# Binding beside a tryptophan on a YrhB family protein

The most distinctive feature of this site is a tryptophan in a loop, with arginines close by. The target is a YrhB family protein from *Streptomyces*, and the binder is a small protein of 93 residues. Everything here, structures and outcomes alike, is computed by a structure prediction model; no assay has measured any of it.

Target sequence: MIEESRARELAEEFAKGYSLEMEFAIMPRPPVRRGDIAYFGCQSATFLRTRNWRDMAVGGGPVAVNLVTGECRMLGADEAAEMEL

Starting binder: SEEELRELEEEIEEEIERILRERGYDVSVRVKIRDRSDDEDPEYTIVIIIEVRKKNGSPAKEIPFIIFLLDLSEINEENLENLVDRIEEQALN

The tryptophan is the target's Trp53. Around it lie the target's Arg51 and Arg54, a hydrophobic patch that includes Met27, Phe47, Met56 and Val58, and a glycine-rich loop, Gly59 to Gly61. Further along are a helix carrying Ala77, Asp78 and Ala81, and a tail with Glu84 and Leu85.

In the starting model, the binder's third strand (residues 64 to 69) runs along this surface, and its second helix leans on Trp53 through Asn79, Asn82 and Leu83. At the edges, the binder's Asp41 pairs with the target's Arg29, Glu74 with Arg51, and Arg34 with Glu84. Each candidate below is compared with the incumbent, the best design so far.

## Leu70Met

Residue 70 of the binder is in the loop just after the third strand. With Leu70Met applied, binding to the target is presumably reduced, and the incumbent stays.

Leu70 touches the target's Met27, Pro28 and Leu48. Met70 keeps the first two but exchanges Leu48 for Arg29. A likely reason is that a hydrophobic side chain gains less beside a charged arginine than beside a leucine. Ile66 and Ile67 of the binder also each lose a contact in the Val58–Gly59 stretch.

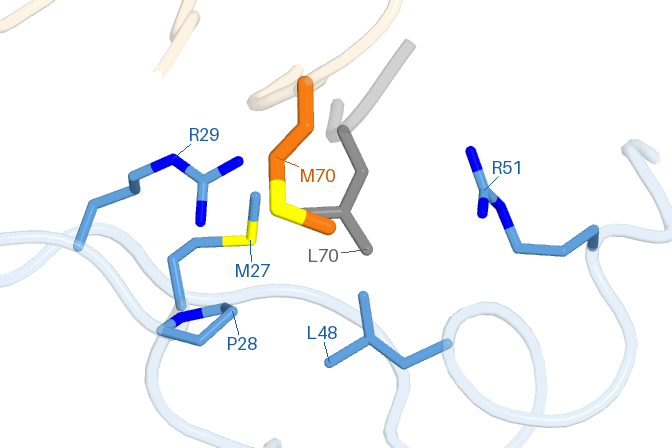
Leu70Met, with the old side chain in gray, the new one in orange and the target's Met27, Pro28, Arg29, Leu48 and Arg51 in blue. Throughout, dashed lines are the polar contacts of just the one model drawn; the text counts only contacts that most of the models share.

## Asp38Asn and Glu43Gly

Both positions are in binder loops near the target's Arg29. If the binder is given Asp38Asn and Glu43Gly together, it will likely bind the target worse, so neither is carried forward.

Glu43 rests on the target's Met27 and Arg29, whereas Gly43 only grazes Arg29. Asn38 loses the slight contact that Asp38 had with the same arginine, and the binder's Asp41 gives up its salt bridge there. Losing negative charge and side-chain bulk beside Arg29 may explain the drop, but the two replacements cannot be separated.

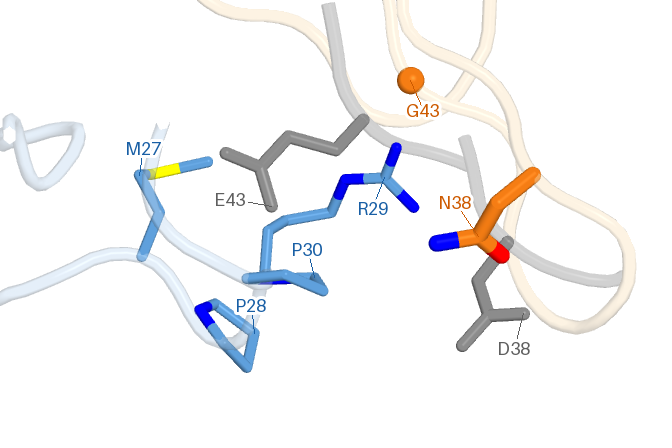
Glu43Gly and Asp38Asn, shown with the target's Met27, Pro28, Arg29 and Pro30.

## Glu43Met

This candidate revisits position 43 with a long, uncharged side chain. As a variant entry, Glu43Met gets the verdict stabilizing for predicted binding, and it becomes part of the incumbent.

Met43 touches the same two target residues as Glu43 did, Met27 and Arg29. The binder's Asp41 loses its salt bridge with Arg29, while Arg36 gains a hydrogen bond to the backbone of Glu84 and Asn82 gains one to Arg54. The plausible local reason is that methionine suits Met27 better than a charged glutamate does.

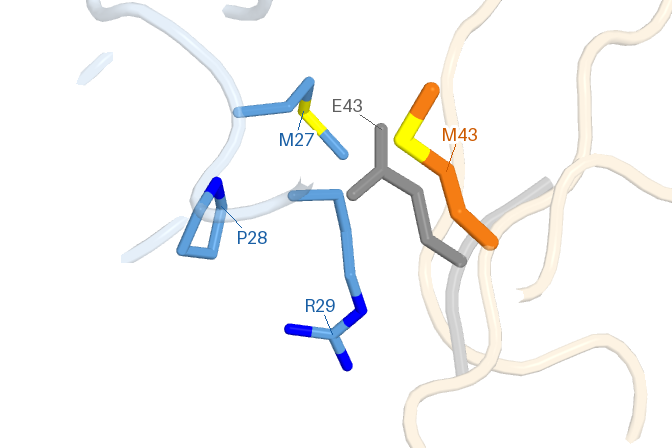
Glu43Met, shown with the target's Met27, Pro28 and Arg29.

## Leu69Arg and Glu74Phe

Leu69 ends the binder's third strand, and Glu74 is in the loop that follows. Once Leu69Arg and Glu74Phe are in the sequence, predicted affinity will be much lower; the incumbent stands.

Leu69 lies against the target's Phe47 and Trp53. Arg69 leaves both and makes only faint contact with Met27, Arg29 and Val32. Phe74 still touches Trp53 but gives up Glu74's hydrogen bond to it and the salt bridge with Arg51. The pair probably fails because one replacement puts a charge where a hydrophobic residue was, and the other removes a charge that was paired. Their shares remain unknown.

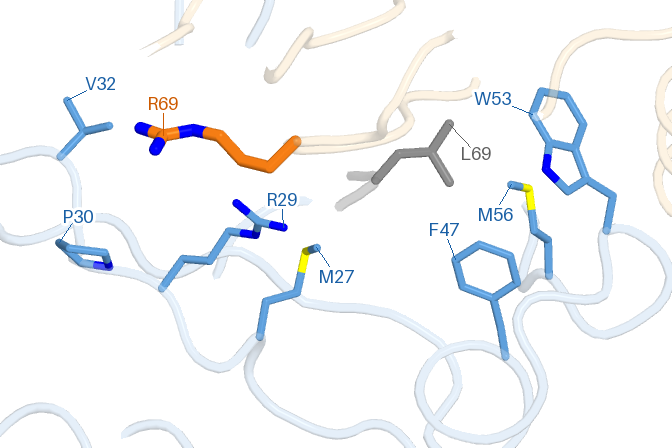
Leu69Arg, shown with the target's Met27, Arg29, Pro30, Val32, Phe47, Trp53 and Met56.

## Glu14Asp

Residue 14 is in the binder's first helix. With Glu14Asp applied, binding to the target is presumably maintained, at about the same level, and the incumbent is kept.

Neither side chain has a steady contact with the target, and both carry the same charge, which fits the flat result. Elsewhere, the binder's Asp85 and Glu89 pick up salt bridges with Arg54 while Asn82 loses its hydrogen bond to that residue. These shifts have no evident link to position 14.

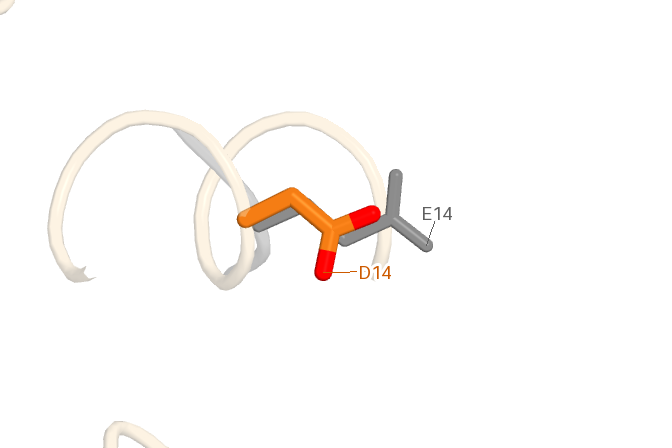
Glu14Asp, with no target residue close enough to be drawn.

## Asp41His, Phe68Pro and Gln90Glu

These three positions are in a loop, the third strand and the second helix of the binder. If the binder is given all three replacements, it will likely bind the target better, and all three join the incumbent.

The binder settles in a shifted pose. Phe68 had been among the target's Met27, Gly41, Cys42, Gly61 and Pro62; Pro68 sits instead against Met27, Gln43 and Phe47, and its backbone hydrogen bond moves from Gln43 to Arg51. His41 stays on Arg29, and Glu90 stays on Val58. The shift also brings the binder's Arg30 into a salt bridge with Asp78. That new charge pairing may help, but none of the three replacements can be credited alone.

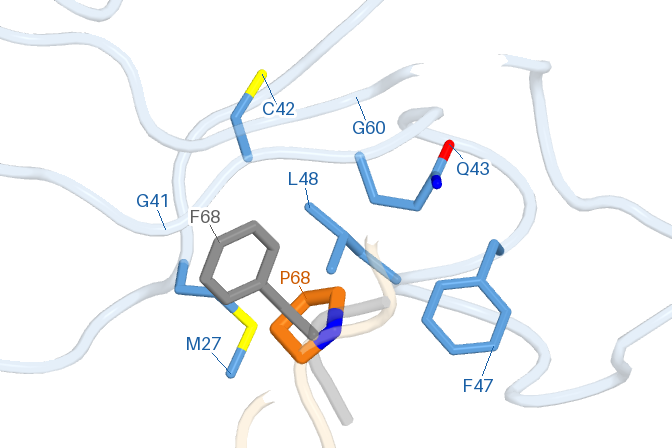
Phe68Pro, shown with the target's Met27, Gly41, Cys42, Gln43, Phe47, Leu48 and Gly60.

## Ile49Met, Pro64Gly and Ile67Tyr

Residue 49 is in the binder's second strand, and residues 64 and 67 are in its third. Entered as one variant, Ile49Met, Pro64Gly and Ile67Tyr are judged strongly destabilizing for predicted binding, and the incumbent is unchanged.

Met49 keeps the target's Ala77 and adds Asp78, and Tyr67 touches the same Phe47, Trp53 and Met56 as Ile67 did. Gly64, however, loses the hold on Val58 and the backbone pairing with Gly59. The binder's Arg30 also drops its salt bridge with Asp78. Glycine's lack of a side chain probably contributes, though the blame cannot be divided.

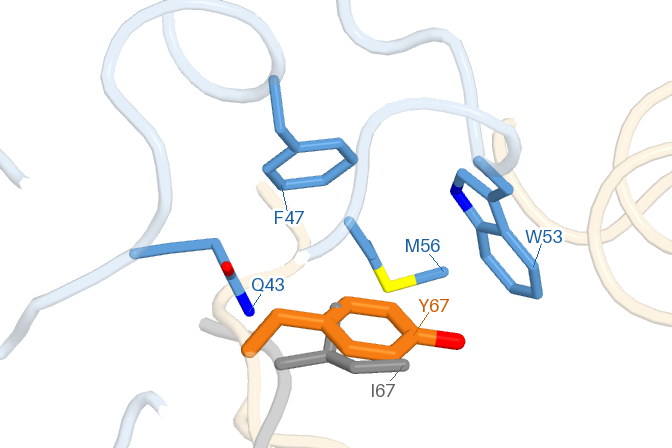
Ile67Tyr, shown with the target's Gln43, Phe47, Trp53 and Met56.

## Ile49Ala, Ile63Tyr and Asn82Ile

These replacements fall on the binder's second strand, third strand and second helix. Once Ile49Ala, Ile63Tyr and Asn82Ile are in the sequence, predicted affinity will be far lower, and none is kept.

Ala49 no longer reaches the target's Ala77, and Tyr63 loses Val58. Ile82 remains against Trp53 and Arg54 but cannot make Asn82's hydrogen bond to Asn52. The salt bridge from Arg30 to Asp78 goes too. Lost hydrophobic contact is a reasonable partial explanation, with no way to rank the three.

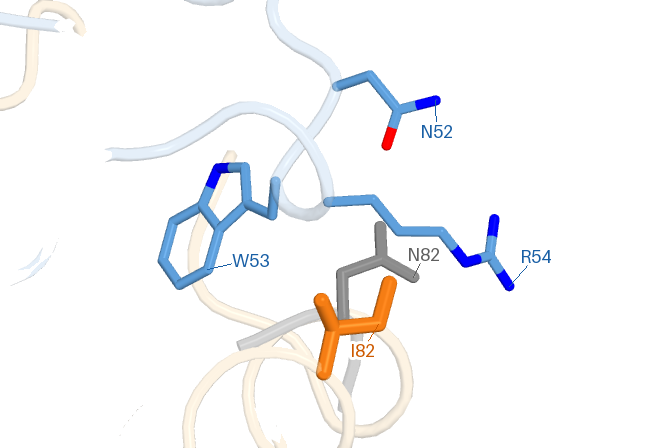
Asn82Ile, shown with the target's Asn52, Trp53 and Arg54.

## Asn82Val

Here position 82, on the binder's second helix, changes alone. With Asn82Val applied, binding to the target is presumably reduced, and asparagine stays in the incumbent.

Val82 still lies against the target's Trp53 and Arg54, so the local loss is the hydrogen bond to Asn52. Valine's side chain cannot form one, which probably accounts for part of the drop. The pose also shifts, and the binder's Arg30 parts from Asp78.

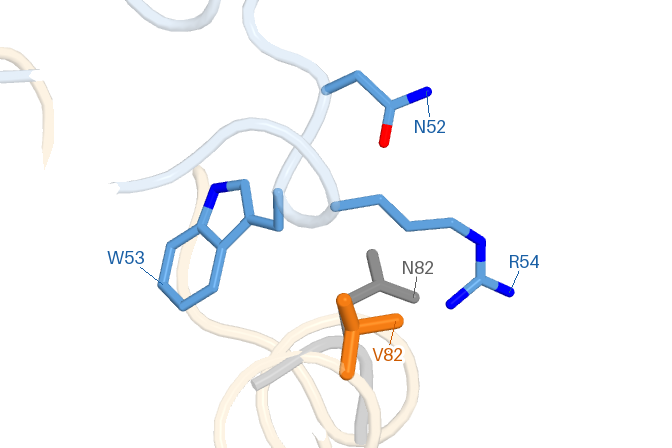
Asn82Val, shown with the target's Asn52, Trp53 and Arg54.

## Phe65Met and Leu69Phe

Both residues are on the binder's third strand. If the binder is given Phe65Met and Leu69Phe, it will likely bind the target much worse, and the incumbent holds.

Met65 keeps the target's Met56 and Val58 but loses Ala57. Phe69 leaves Trp53, with only a faint touch on Met27 and Arg51 in exchange. The larger ring may not fit where Leu69 sat, although Phe65Met could share the blame.

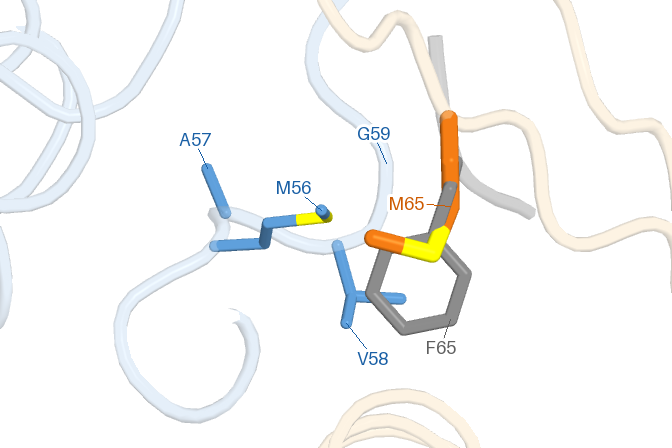
Phe65Met, shown with the target's Met56, Ala57, Val58 and Gly59.

## Ile67Trp

Ile67, near the middle of the binder's third strand, touches the target's Phe47, Trp53 and Met56. As a single variant, Ile67Trp is judged strongly destabilizing for predicted binding; isoleucine remains.

Trp67 loses all three neighbors and has just a light contact with Gln43. The pose shifts, and the binder's Arg30 again loses Asp78. The simplest inference is size: tryptophan is too bulky for the space isoleucine fills.

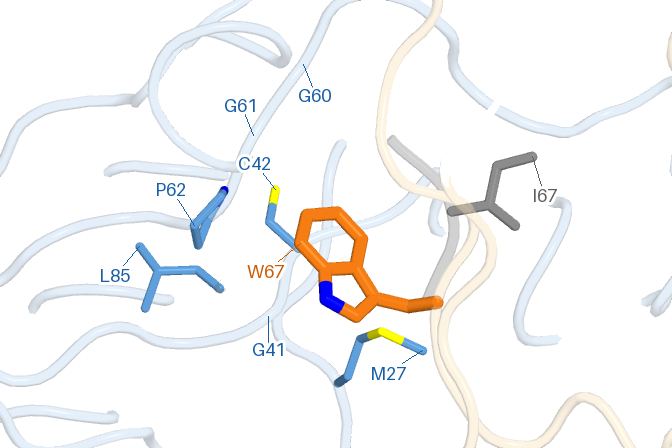
Ile67Trp, shown with the target's Met27, Gly41, Cys42, Gly60, Gly61, Pro62 and Leu85.

## Phe65Val and Leu69Phe

Leu69Phe returns, this time beside a smaller residue at position 65. Once Phe65Val and Leu69Phe are in the sequence, predicted affinity will be far lower, and the incumbent stays.

Val65 keeps only the target's Val58, losing Met56 and Ala57. Phe69 now rests on Met27, Pro28 and Arg29 and has a backbone hydrogen bond to Arg51, but it has left Trp53. Valine's smaller size probably explains the thinner contact at 65; how much each replacement costs is unresolved.

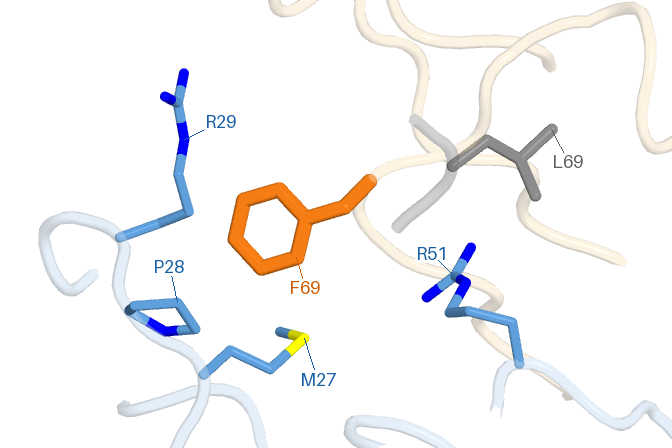
Leu69Phe, with the old binder laid onto the new pose, shown with the target's Met27, Pro28, Arg29 and Arg51.

## Pro68Asp

Position 68 on the third strand, now proline, changes alone. With Pro68Asp applied, binding to the target is presumably reduced, so proline is retained.

Asp68 forms a salt bridge with the target's Arg29 and keeps the backbone hydrogen bond to Arg51. It loses Gln43 and Phe47, however, and the binder's Arg30 loses its own salt bridge with Asp78. A charged side chain is probably a poor substitute for proline's hydrophobic contact here, even with an arginine to pair with.

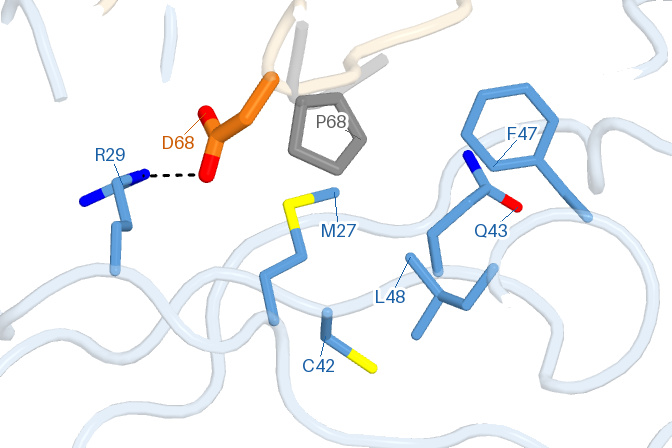
Pro68Asp, shown with the target's Met27, Arg29, Cys42, Gln43, Phe47 and Leu48.

## Leu83Trp

Leu83, on the binder's second helix, sits directly against the target's Trp53. If the binder is given Leu83Trp, it will likely bind the target far worse, and leucine stays.

The model does not settle on a trustworthy placement for this candidate, so there are no new contacts to interpret. Tryptophan's extra bulk against Trp53 is a possible cause, but only a guess.

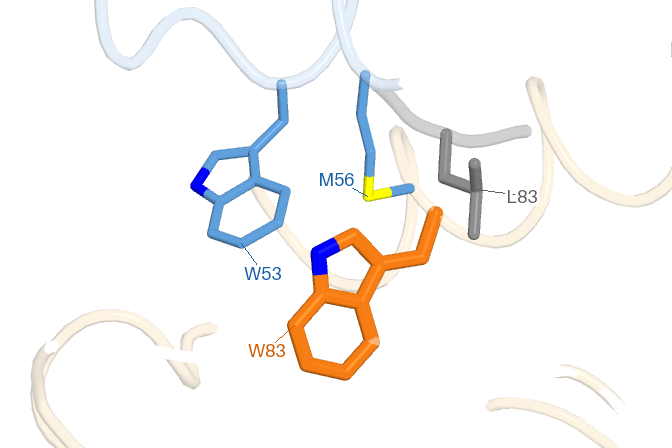
Leu83Trp, shown with the target's Trp53 and Met56.

## Ile66Trp and Ser73Asp

Ile66 is on the binder's third strand, and Ser73 is in the loop beyond it. Entered together, Ile66Trp and Ser73Asp are judged stabilizing for predicted binding, and both pass into the incumbent.

Ile66 had touched the target's Gly59 to Gly61, Ala77 and Ala80. Trp66 moves in among Met27, Gly41, Cys42, Gly61 and Pro62, the same group that Phe68 occupied in the starting design. It keeps the backbone hydrogen bond to Gln43 and adds a side-chain one to the backbone of Leu85. The large aromatic surface probably suits this pocket. Neither Ser73 nor Asp73 has a steady contact, so any contribution from that replacement is unexplained.

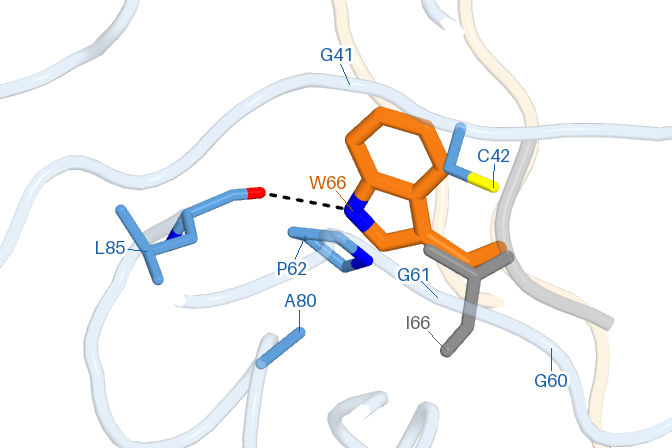
Ile66Trp, shown with the target's Gly41, Cys42, Gly60, Gly61, Pro62, Ala80 and Leu85.

## Thr45Tyr, Ile48Trp and Leu69Lys

Two of these positions are on the binder's second strand and one is at the end of the third. Once Thr45Tyr, Ile48Trp and Leu69Lys are in the sequence, predicted affinity will be far lower, and the incumbent is kept.

Tyr45 loses Thr45's contact with the target's Leu85, including a hydrogen bond to its backbone. Trp48 gains Ala77 and Ala80. Lys69 has a backbone hydrogen bond to Arg51 but no longer covers Trp53. Placing a positive charge near the target's arginines may be part of the problem, though the three changes cannot be untangled.

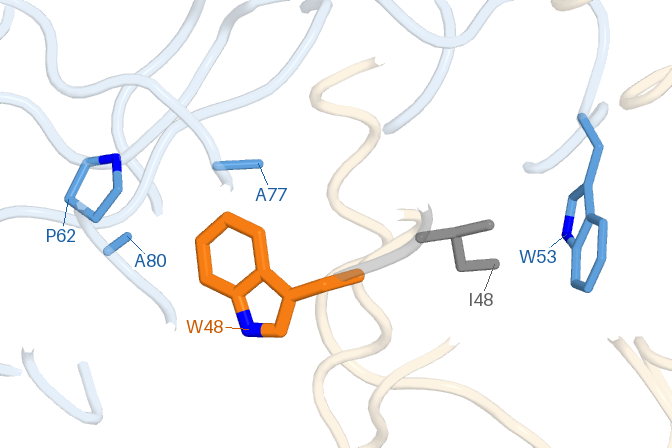
Ile48Trp, shown with the target's Trp53, Pro62, Ala77 and Ala80.

## Asp38Val

Asp38 is in a binder loop and has no steady contact with the target in the incumbent. With Asp38Val applied, binding to the target is presumably greatly reduced, and aspartate remains.

Val38 does gain a contact, with the target's Pro30. Meanwhile, the binder's Trp66 loses Met27 and Cys42. The replacement also removes a negative charge, but the contacts do not show why the effect is so large.

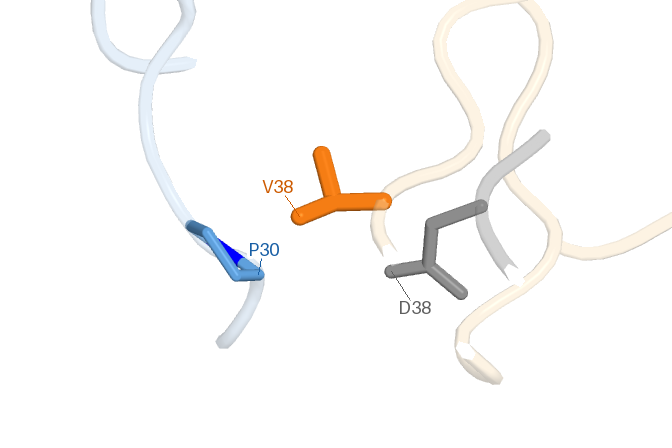
Asp38Val, shown with the target's Pro30.

## The final design

The overall best is the incumbent carrying Asp41His, Glu43Met, Ile66Trp, Phe68Pro, Ser73Asp and Gln90Glu. It is predicted to bind far better than the starting design, with a confidently modeled interface.

Final binder: SEEELRELEEEIEEEIERILRERGYDVSVRVKIRDRSDDEHPMYTIVIIIEVRKKNGSPAKEIPFWIPLLDLDEINEENLENLVDRIEEEALN

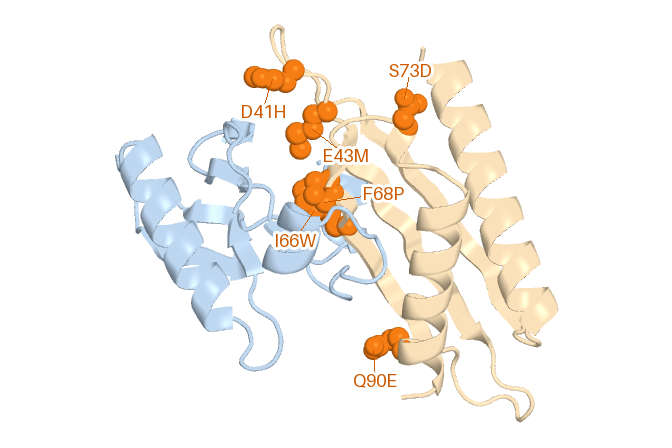
The whole final complex, with the target in pale blue, the binder in pale orange and the side chains that differ from the start as orange spheres.

## What this target wants from a binder

The predictions favor a binder whose third strand fits the hydrophobic surface closely. Position 67 favors isoleucine against Trp53 and Met56: tryptophan alone is far worse, and tyrosine fails in a group. Leucine at 69 is the safest choice beside Trp53, since arginine, lysine and phenylalanine all accompany large losses, though never alone. Phenylalanine at 65 likewise outlasts methionine and valine, both tried only alongside Leu69Phe.

The pocket formed by Met27, Gly41, Cys42, Gly61 and Pro62 appears to welcome a large aromatic, as Trp66 provides, though it arrived with Ser73Asp. Next to it, proline at 68 is favored over aspartate, while its advantage over phenylalanine is tied to two other replacements. At 43, methionine is clearly preferred to glutamate.

On the second helix, Trp53 favors leucine at 83, and asparagine at 82 is worth keeping for its hydrogen bond to Asn52. Around the rim, charges should oppose the target's: acidic residues such as Glu74 and Glu89 near Arg51 and Arg54, and a basic one such as Arg30 near Asp78. A salt bridge does not guarantee a gain, as Pro68Asp shows.

What to avoid, then, is extra bulk at 67 or 83, charge in place of the hydrophobic contacts at 68 and probably 69, and the loss of aspartate at 38, whose importance the predicted contacts leave unexplained.